The binder covers a patch of strands and loops on its target, a MATH domain-containing protein, where aromatic side chains and an exposed strand edge lie among arginines and lysines.

Target: MSRVPSPPPPAEMSSGPVAESWCYTQIKVVKFSYMWTINNFSFCREEMGEVIKSSTFSSGANDKLKWCLRVNPKGLDEESKDYLSLYLLLVSCPKAEVRAKFKFSILNAKGEETKAMESQRAYRFVQGKDWGFKKFIRRDFLLDEANGLLPDDKLTLFCEVCLKDCVLSNGCSTEPFGETE

Starting minibinder: MSDEEKLERAGELFTEEEYERNYDVFLDWYNEEMSKQLGPDFSFDVDEFDAAWFEYLAYLIELREKANQ

This is the structural model for those sequences.
Amino acid sequence: MSRVPSPPPPAEMSSGPVAESWCYTQIKVVKFSYMWTINNFSFCREEMGEVIKSSTFSSGANDKLKWCLRVNPKGLDEESKDYLSLYLLLVSCPKAEVRAKFKFSILNAKGEETKAMESQRAYRFVQGKDWGFKKFIRRDFLLDEANGLLPDDKLTLFCEVCLKDCVLSNGCSTEPFGETE
Amino acid sequence: MSDEEKLERAGELFTEEEYERNYDVFLDWYNEEMSKQLGPDFSFDVDEFDAAWFEYLAYLIELREKANQ
């Protein structure tokens, strides 16, 4: 079962050109999600501009990137005062930046995603900065019990994050190609 | 011109490499300018950024079309 790989034998089976080269780049894609339930949501007293933060979360056990969610129950500013605002914050990062796509949704009583909003492209995050939707959901819609988004006075937010991270090149190149001056 | 039409037109006028370079330049500029104008605690809004990008893209399209005349 345990094996130390031997180097491949010389290419006796090669019938192609005398010199070939290739390279491919494998972009490591890391996807993860976070579910945040705010209990007793009707008791939120936060005013316009005030924020509630989630616990930090990461993509895995050896976590170098830490994220959290931020919500403004009565919007970020006057323009969004009738909305709940929702943001993804990069709390700590060992690199200069991270580029990520993300999606927010609200889980209903059946655990189904609703009212989804997602970034169309990856955005640049640096430590201490967030991206999100200032007008994620109208408060009147959220608070209307007919819409079923606050079962037992709990707001459940779901966030999916997709990272494009370090390039791992897996390949062998013998091509002598390059510019000569 | 709708955002979808701008994307289609940009695909005709710009290589993918040119498009991505312009996007990255604009994104970096937007991060810097918004932080300077609105302070270090400014939160970035996806819808506002996308709208600004498509306005800038429309400008790039106009410039490229005039250069092609």

All structures and outcomes here are computed predictions, untested by experiment. The binder has 69 residues, and every residue numbered 70 or higher below is the target's. Each candidate edits the template, the best design so far, which is replaced only when a candidate improves on it.

Binder loop residue D45 hydrogen-bonds to the backbone of target K134. Is D45W predicted to weaken or strengthen association with the target?

Result: It weakens the predicted association. W45 lies against L76, Y87, G132, F133 and K134, but the hydrogen bond disappears and binder S43 leaves Y87. Added bulk seems a poor substitute for a small polar group here.

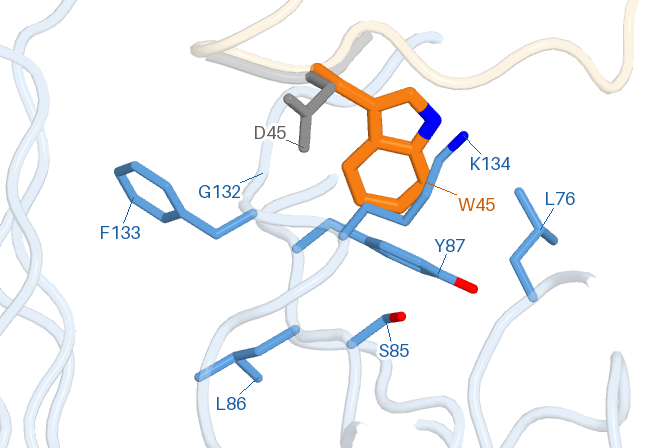
D45W is shown with the old side chain gray, the new one orange, and target residues including L76, Y87 and K134 blue. Throughout, dashed lines are the polar contacts of just the one model drawn; the text follows the consensus of the predictions, so the two can differ.

Binder S35 in helix 2 grazes K129, and D47 in helix 3 grazes F133. Does S35G/D47T strengthen the binder's modelled hold?

Result: No, predicted binding gets weaker. T47 stays marginal and G35 has no lasting contact, while binder L27 loses its packing against R124, as does F44 against K129. Glycine and threonine both suit helices poorly, so either could be responsible.

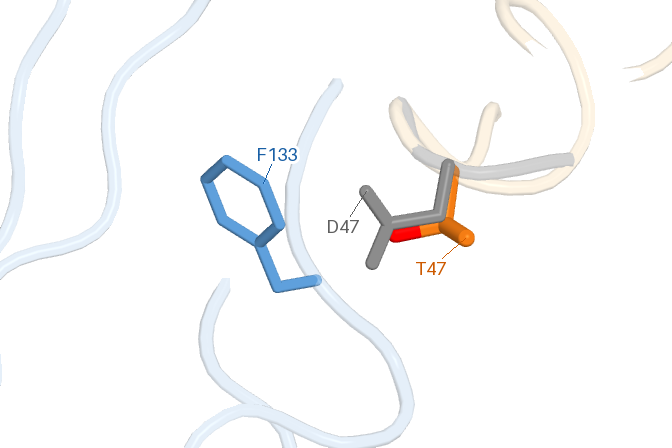
D47T is shown beside target F133.

Binder Y19 brushes R121, and D41 brushes K129. How should Y19S/D41A rank against the template in predicted binding?

Result: Below it. A41 still brushes K129, but S19 loses touch with the target and the salt bridge from binder E20 to R121 goes. The tyrosine may help position that arginine, though the edits are not separated.

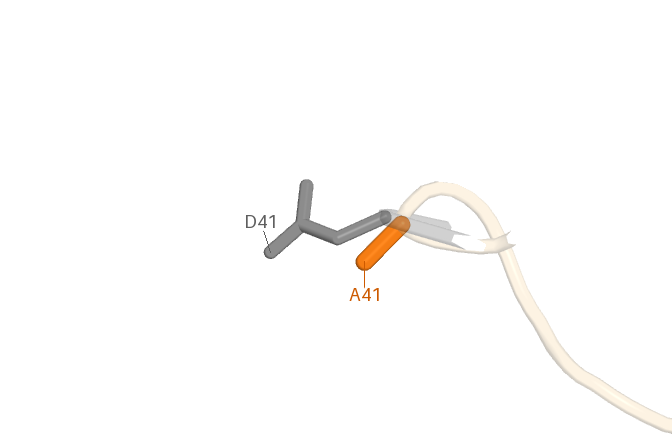
D41A is shown with no target residue close enough to draw.

In the binder loop, F42 lightly touches K129 and D130, while S43 rests on Y87 and hydrogen-bonds to D130. Does F42I/S43F gain or lose predicted affinity?

Result: It loses a great deal of predicted affinity, and the binder cannot be placed reliably. Phenylalanine lacks serine's hydroxyl and may crowd the strand edge, but F42I could also reshape the loop.

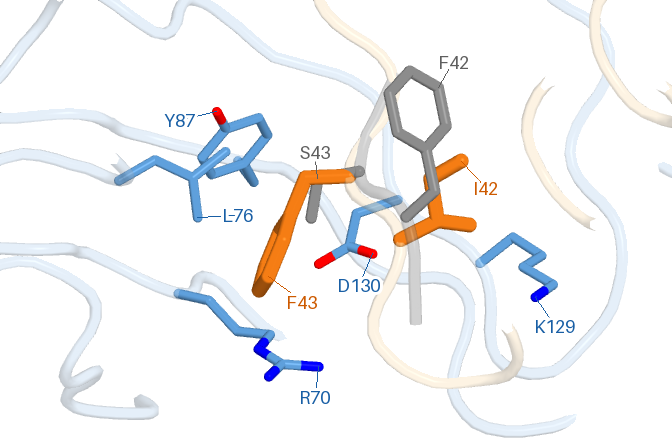
F42I/S43F is shown with target R70, L76, Y87, K129 and D130.

Binder F44 packs against K129 and W131 and pairs its backbone with D130 and G132; D50 hydrogen-bonds to Y123. Does F44E/D50L weaken or strengthen the modelled association?

Result: It greatly weakens the predicted association, leaving no trustworthy arrangement to inspect. Putting a charge against W131 is probably costly, and leucine cannot keep the bond to Y123. Their separate effects are unknown.

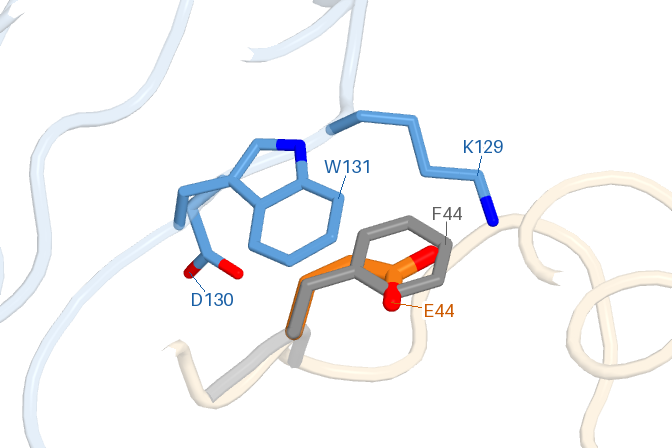
F44E is shown with target K129, D130 and W131.

Binder V46, in helix 3, nestles among F102, Y123, G132 and F133, its backbone bonded to G132. Does V46I strengthen the computed hold on the target?

Result: Yes, it strengthens predicted binding and becomes the template. I46 keeps the aromatic contacts and backbone bond and also reaches S119, although the E20 bridge to R121 lapses. The extra carbon probably fills this hydrophobic pocket better.

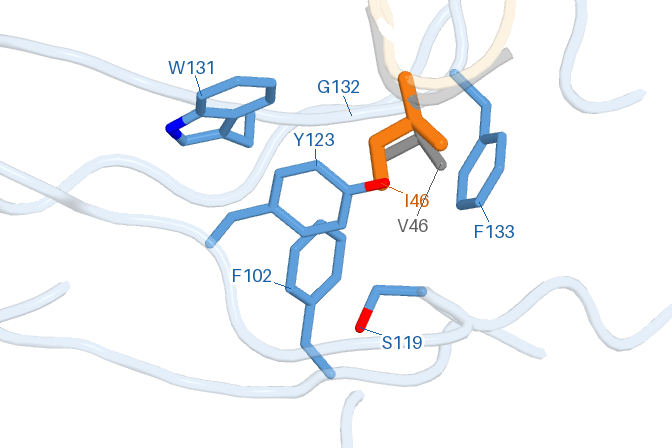
V46I is shown among target F102, S119, Y123, W131, G132 and F133.

On binder helix 2, V25 has no lasting target contact and N31 only skims K129. Where should V25I/N31D rank in predicted binding?

Result: Above the template, so both edits carry forward. D31 forms a salt bridge with K129, the E20 bridge returns, and I25 stays off the interface. Charge pairing is a plausible cause, though I25 may contribute.

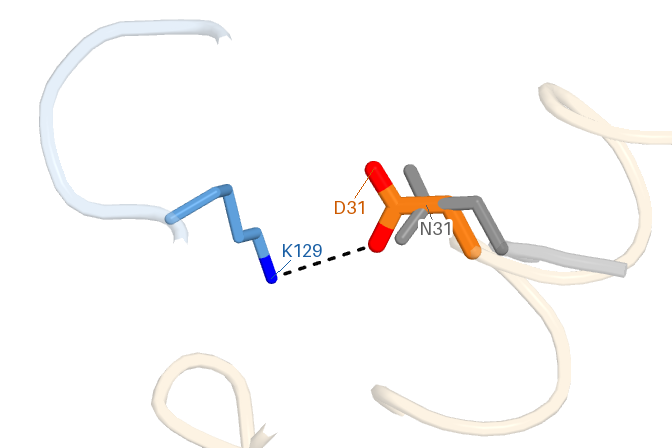
N31D is shown beside target K129.

Binder D24 makes a salt bridge with R99, while S35 grazes K129. Does D24Q/S35E gain or lose computed affinity relative to the template?

Result: Predicted affinity falls sharply. Q24 only brushes R99 and R124. E35 gains a bridge to K129, and R121 switches from binder E20 to D50. The pairing with R99 seems to matter more than its replacement, although neither edit is tested alone.

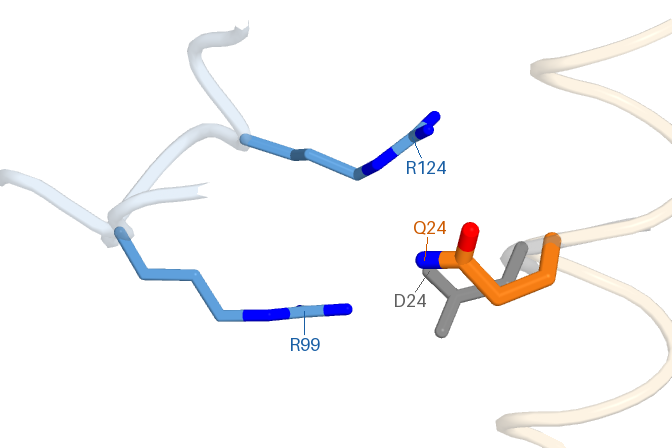
D24Q is shown with target R99 and R124.

Binder D31 pairs with K129, whereas E55 in helix 3 has no regular target partner. Is D31N/E55A expected to weaken or strengthen association?

Result: It weakens the predicted association severely. N31 gives up the salt bridge, and A55 remains out of contact. This fits a benefit from an acid at 31, but losing E55 also makes the binder less negative against a basic patch.

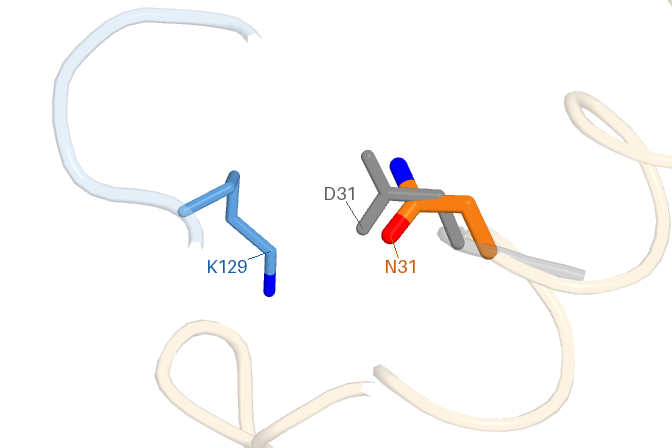
D31N is shown beside target K129.

Binder F49, in helix 3, leans on W131. Does F49W strengthen the modelled grip?

Result: No, predicted binding stays roughly where it was, and the template stands. W49 touches both Y123 and W131. Binder D24 gains a bridge to R124 and D50 to R121, while E20 and Y23 lose R121. These gains and losses may cancel.

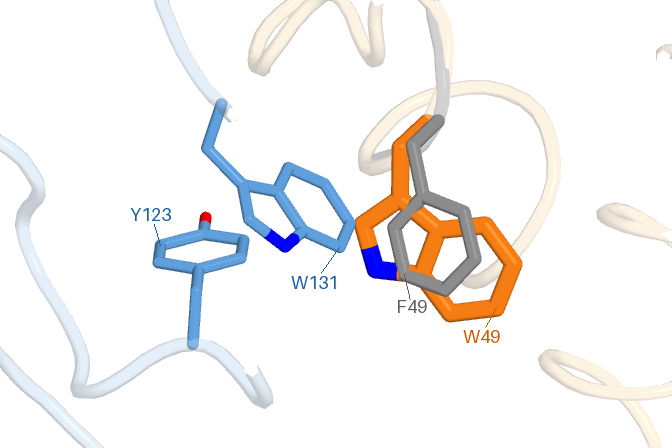
F49W is shown with target Y123 and W131.

Binder D45 packs against K134 and bonds to its backbone, and I46 occupies the aromatic pocket. How should D45H/I46V rank in predicted binding?

Result: Below the template. H45 touches Y87 and K134 but moves its hydrogen bond to Y87, V46 falls short of S119, and the D31 bridge is lost. Undoing V46I probably explains some of the decline, leaving histidine's share uncertain.

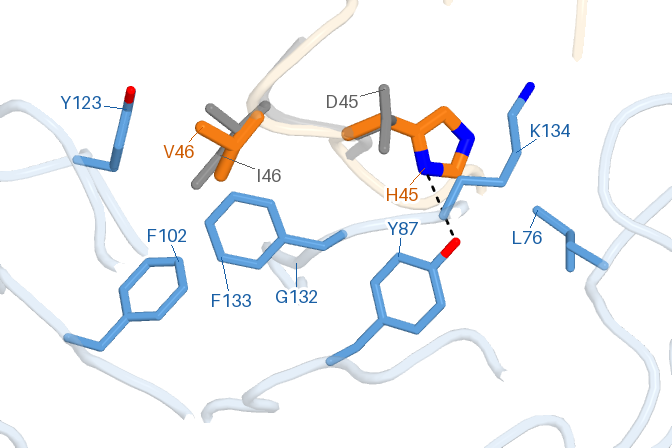
D45H/I46V is shown with target residues including Y87, F102, Y123, F133 and K134.

Binder L27 sits against R124 and W131, and F44 against K129 and W131. Does L27I/F44W gain or lose expected affinity?

Result: It loses predicted affinity. I27 no longer reaches W131. W44 keeps the backbone pairing and its W131 contact but shifts from K129 to D130, and the E20 and D31 bridges vanish. Shape, beyond hydrophobicity alone, appears to matter at one or both positions.

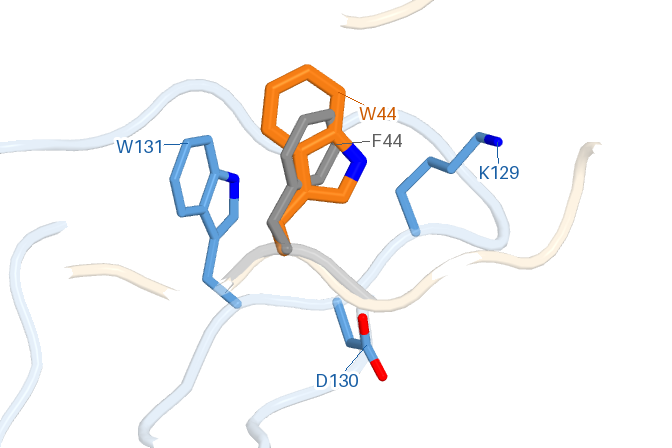
F44W is shown with target K129, D130 and W131.

Binder Y23, in helix 2, rests on R121, while I46 contacts F102, S119, Y123 and F133. Does Y23W/I46V weaken or strengthen the computed association?

Result: It does neither appreciably in the prediction, so the template stays. W23 spreads over Q120, R121 and Y123 and bonds to the backbone of A122, while V46 loses S119. Since valine was the poorer residue earlier, W23 may be compensating.

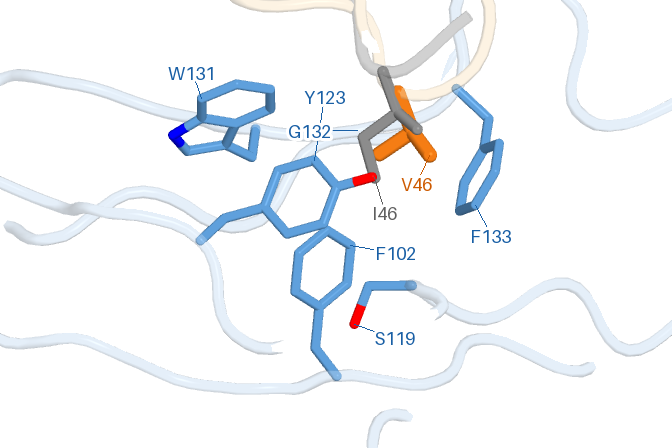
I46V is shown among target F102, S119, Y123, W131, G132 and F133.

Binder F49 contacts W131, and D50 hydrogen-bonds to Y123. Does F49M/D50E strengthen the predicted hold?

Result: No, predicted binding is about the same, and neither edit is kept. M49 still meets W131, and E50 keeps the bond to Y123 while also packing against it. Each replacement seems able to do its predecessor's job.

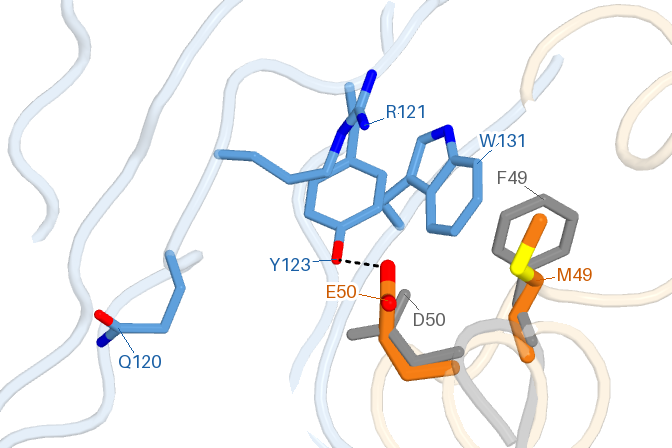
F49M/D50E is shown with target Q120, R121, Y123 and W131.

Binder Y23 lies against R121, while W29 on the same helix makes no steady contact with the target. How should Y23F/W29Y rank in predicted binding?

Result: Above the template, which it replaces. F23 packs against both R121 and Y123, and Y29 stays off the interface. I46 trades S119 for W131, and the D31 bridge disappears. Removing the hydroxyl may let the ring at 23 settle against Y123, though an indirect effect of Y29 is possible.

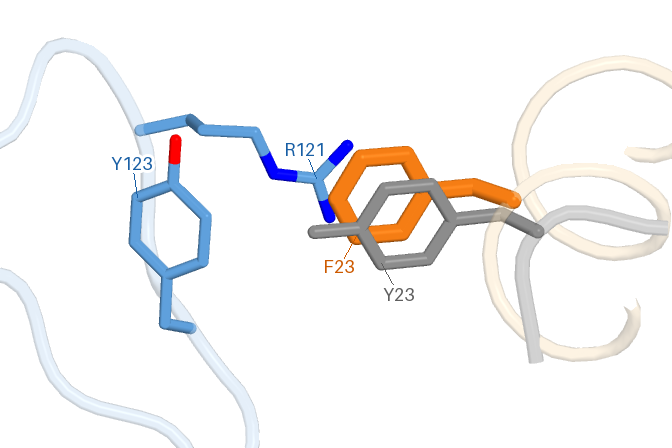
Y23F is shown with target R121 and Y123.

The best design overall carries Y23F/V25I/W29Y/N31D/V46I. It is predicted to bind far better than the starting design, with a confidently modelled interface.

Final design: MSDEEKLERAGELFTEEEYERNFDIFLDYYDEEMSKQLGPDFSFDIDEFDAAWFEYLAYLIELREKANQ

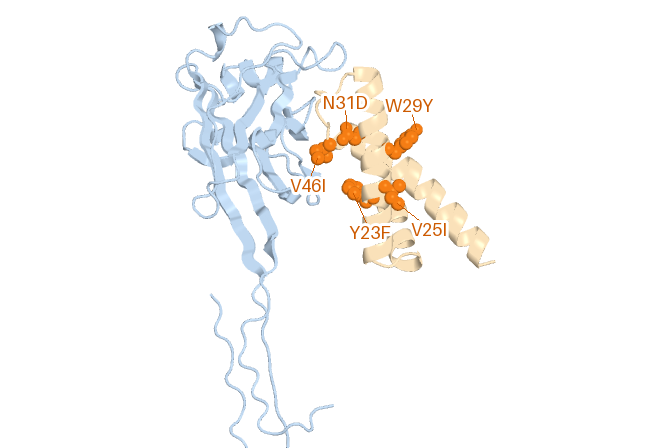
The final complex is shown with the target pale blue, the binder pale orange, and side chains that differ from the start as orange spheres.

The predictions favor a binder whose backbone at 44 and 46 pairs with the target strand at D130 and G132, supported by hydrophobic side chains fitted to the aromatic patch. Isoleucine at 46 has the clearest support, alongside F44 and L27 against W131 and an aromatic ring at 23 against R121 and Y123. Position 49 appears to accept phenylalanine, tryptophan or methionine, and 50 either acid.

Around this core, the predictions favor small polar residues at 43 and 45 and acids facing the target's bases: D24 toward R99, E20 toward R121, D28 toward R124 and D31 near K129, although that last bridge is absent from the final model. They disfavor bulky rings at 43 and 45, charge or extra bulk at 44, and neutralizing 24 or 31. Apart from D45W, these cautions rest on paired edits.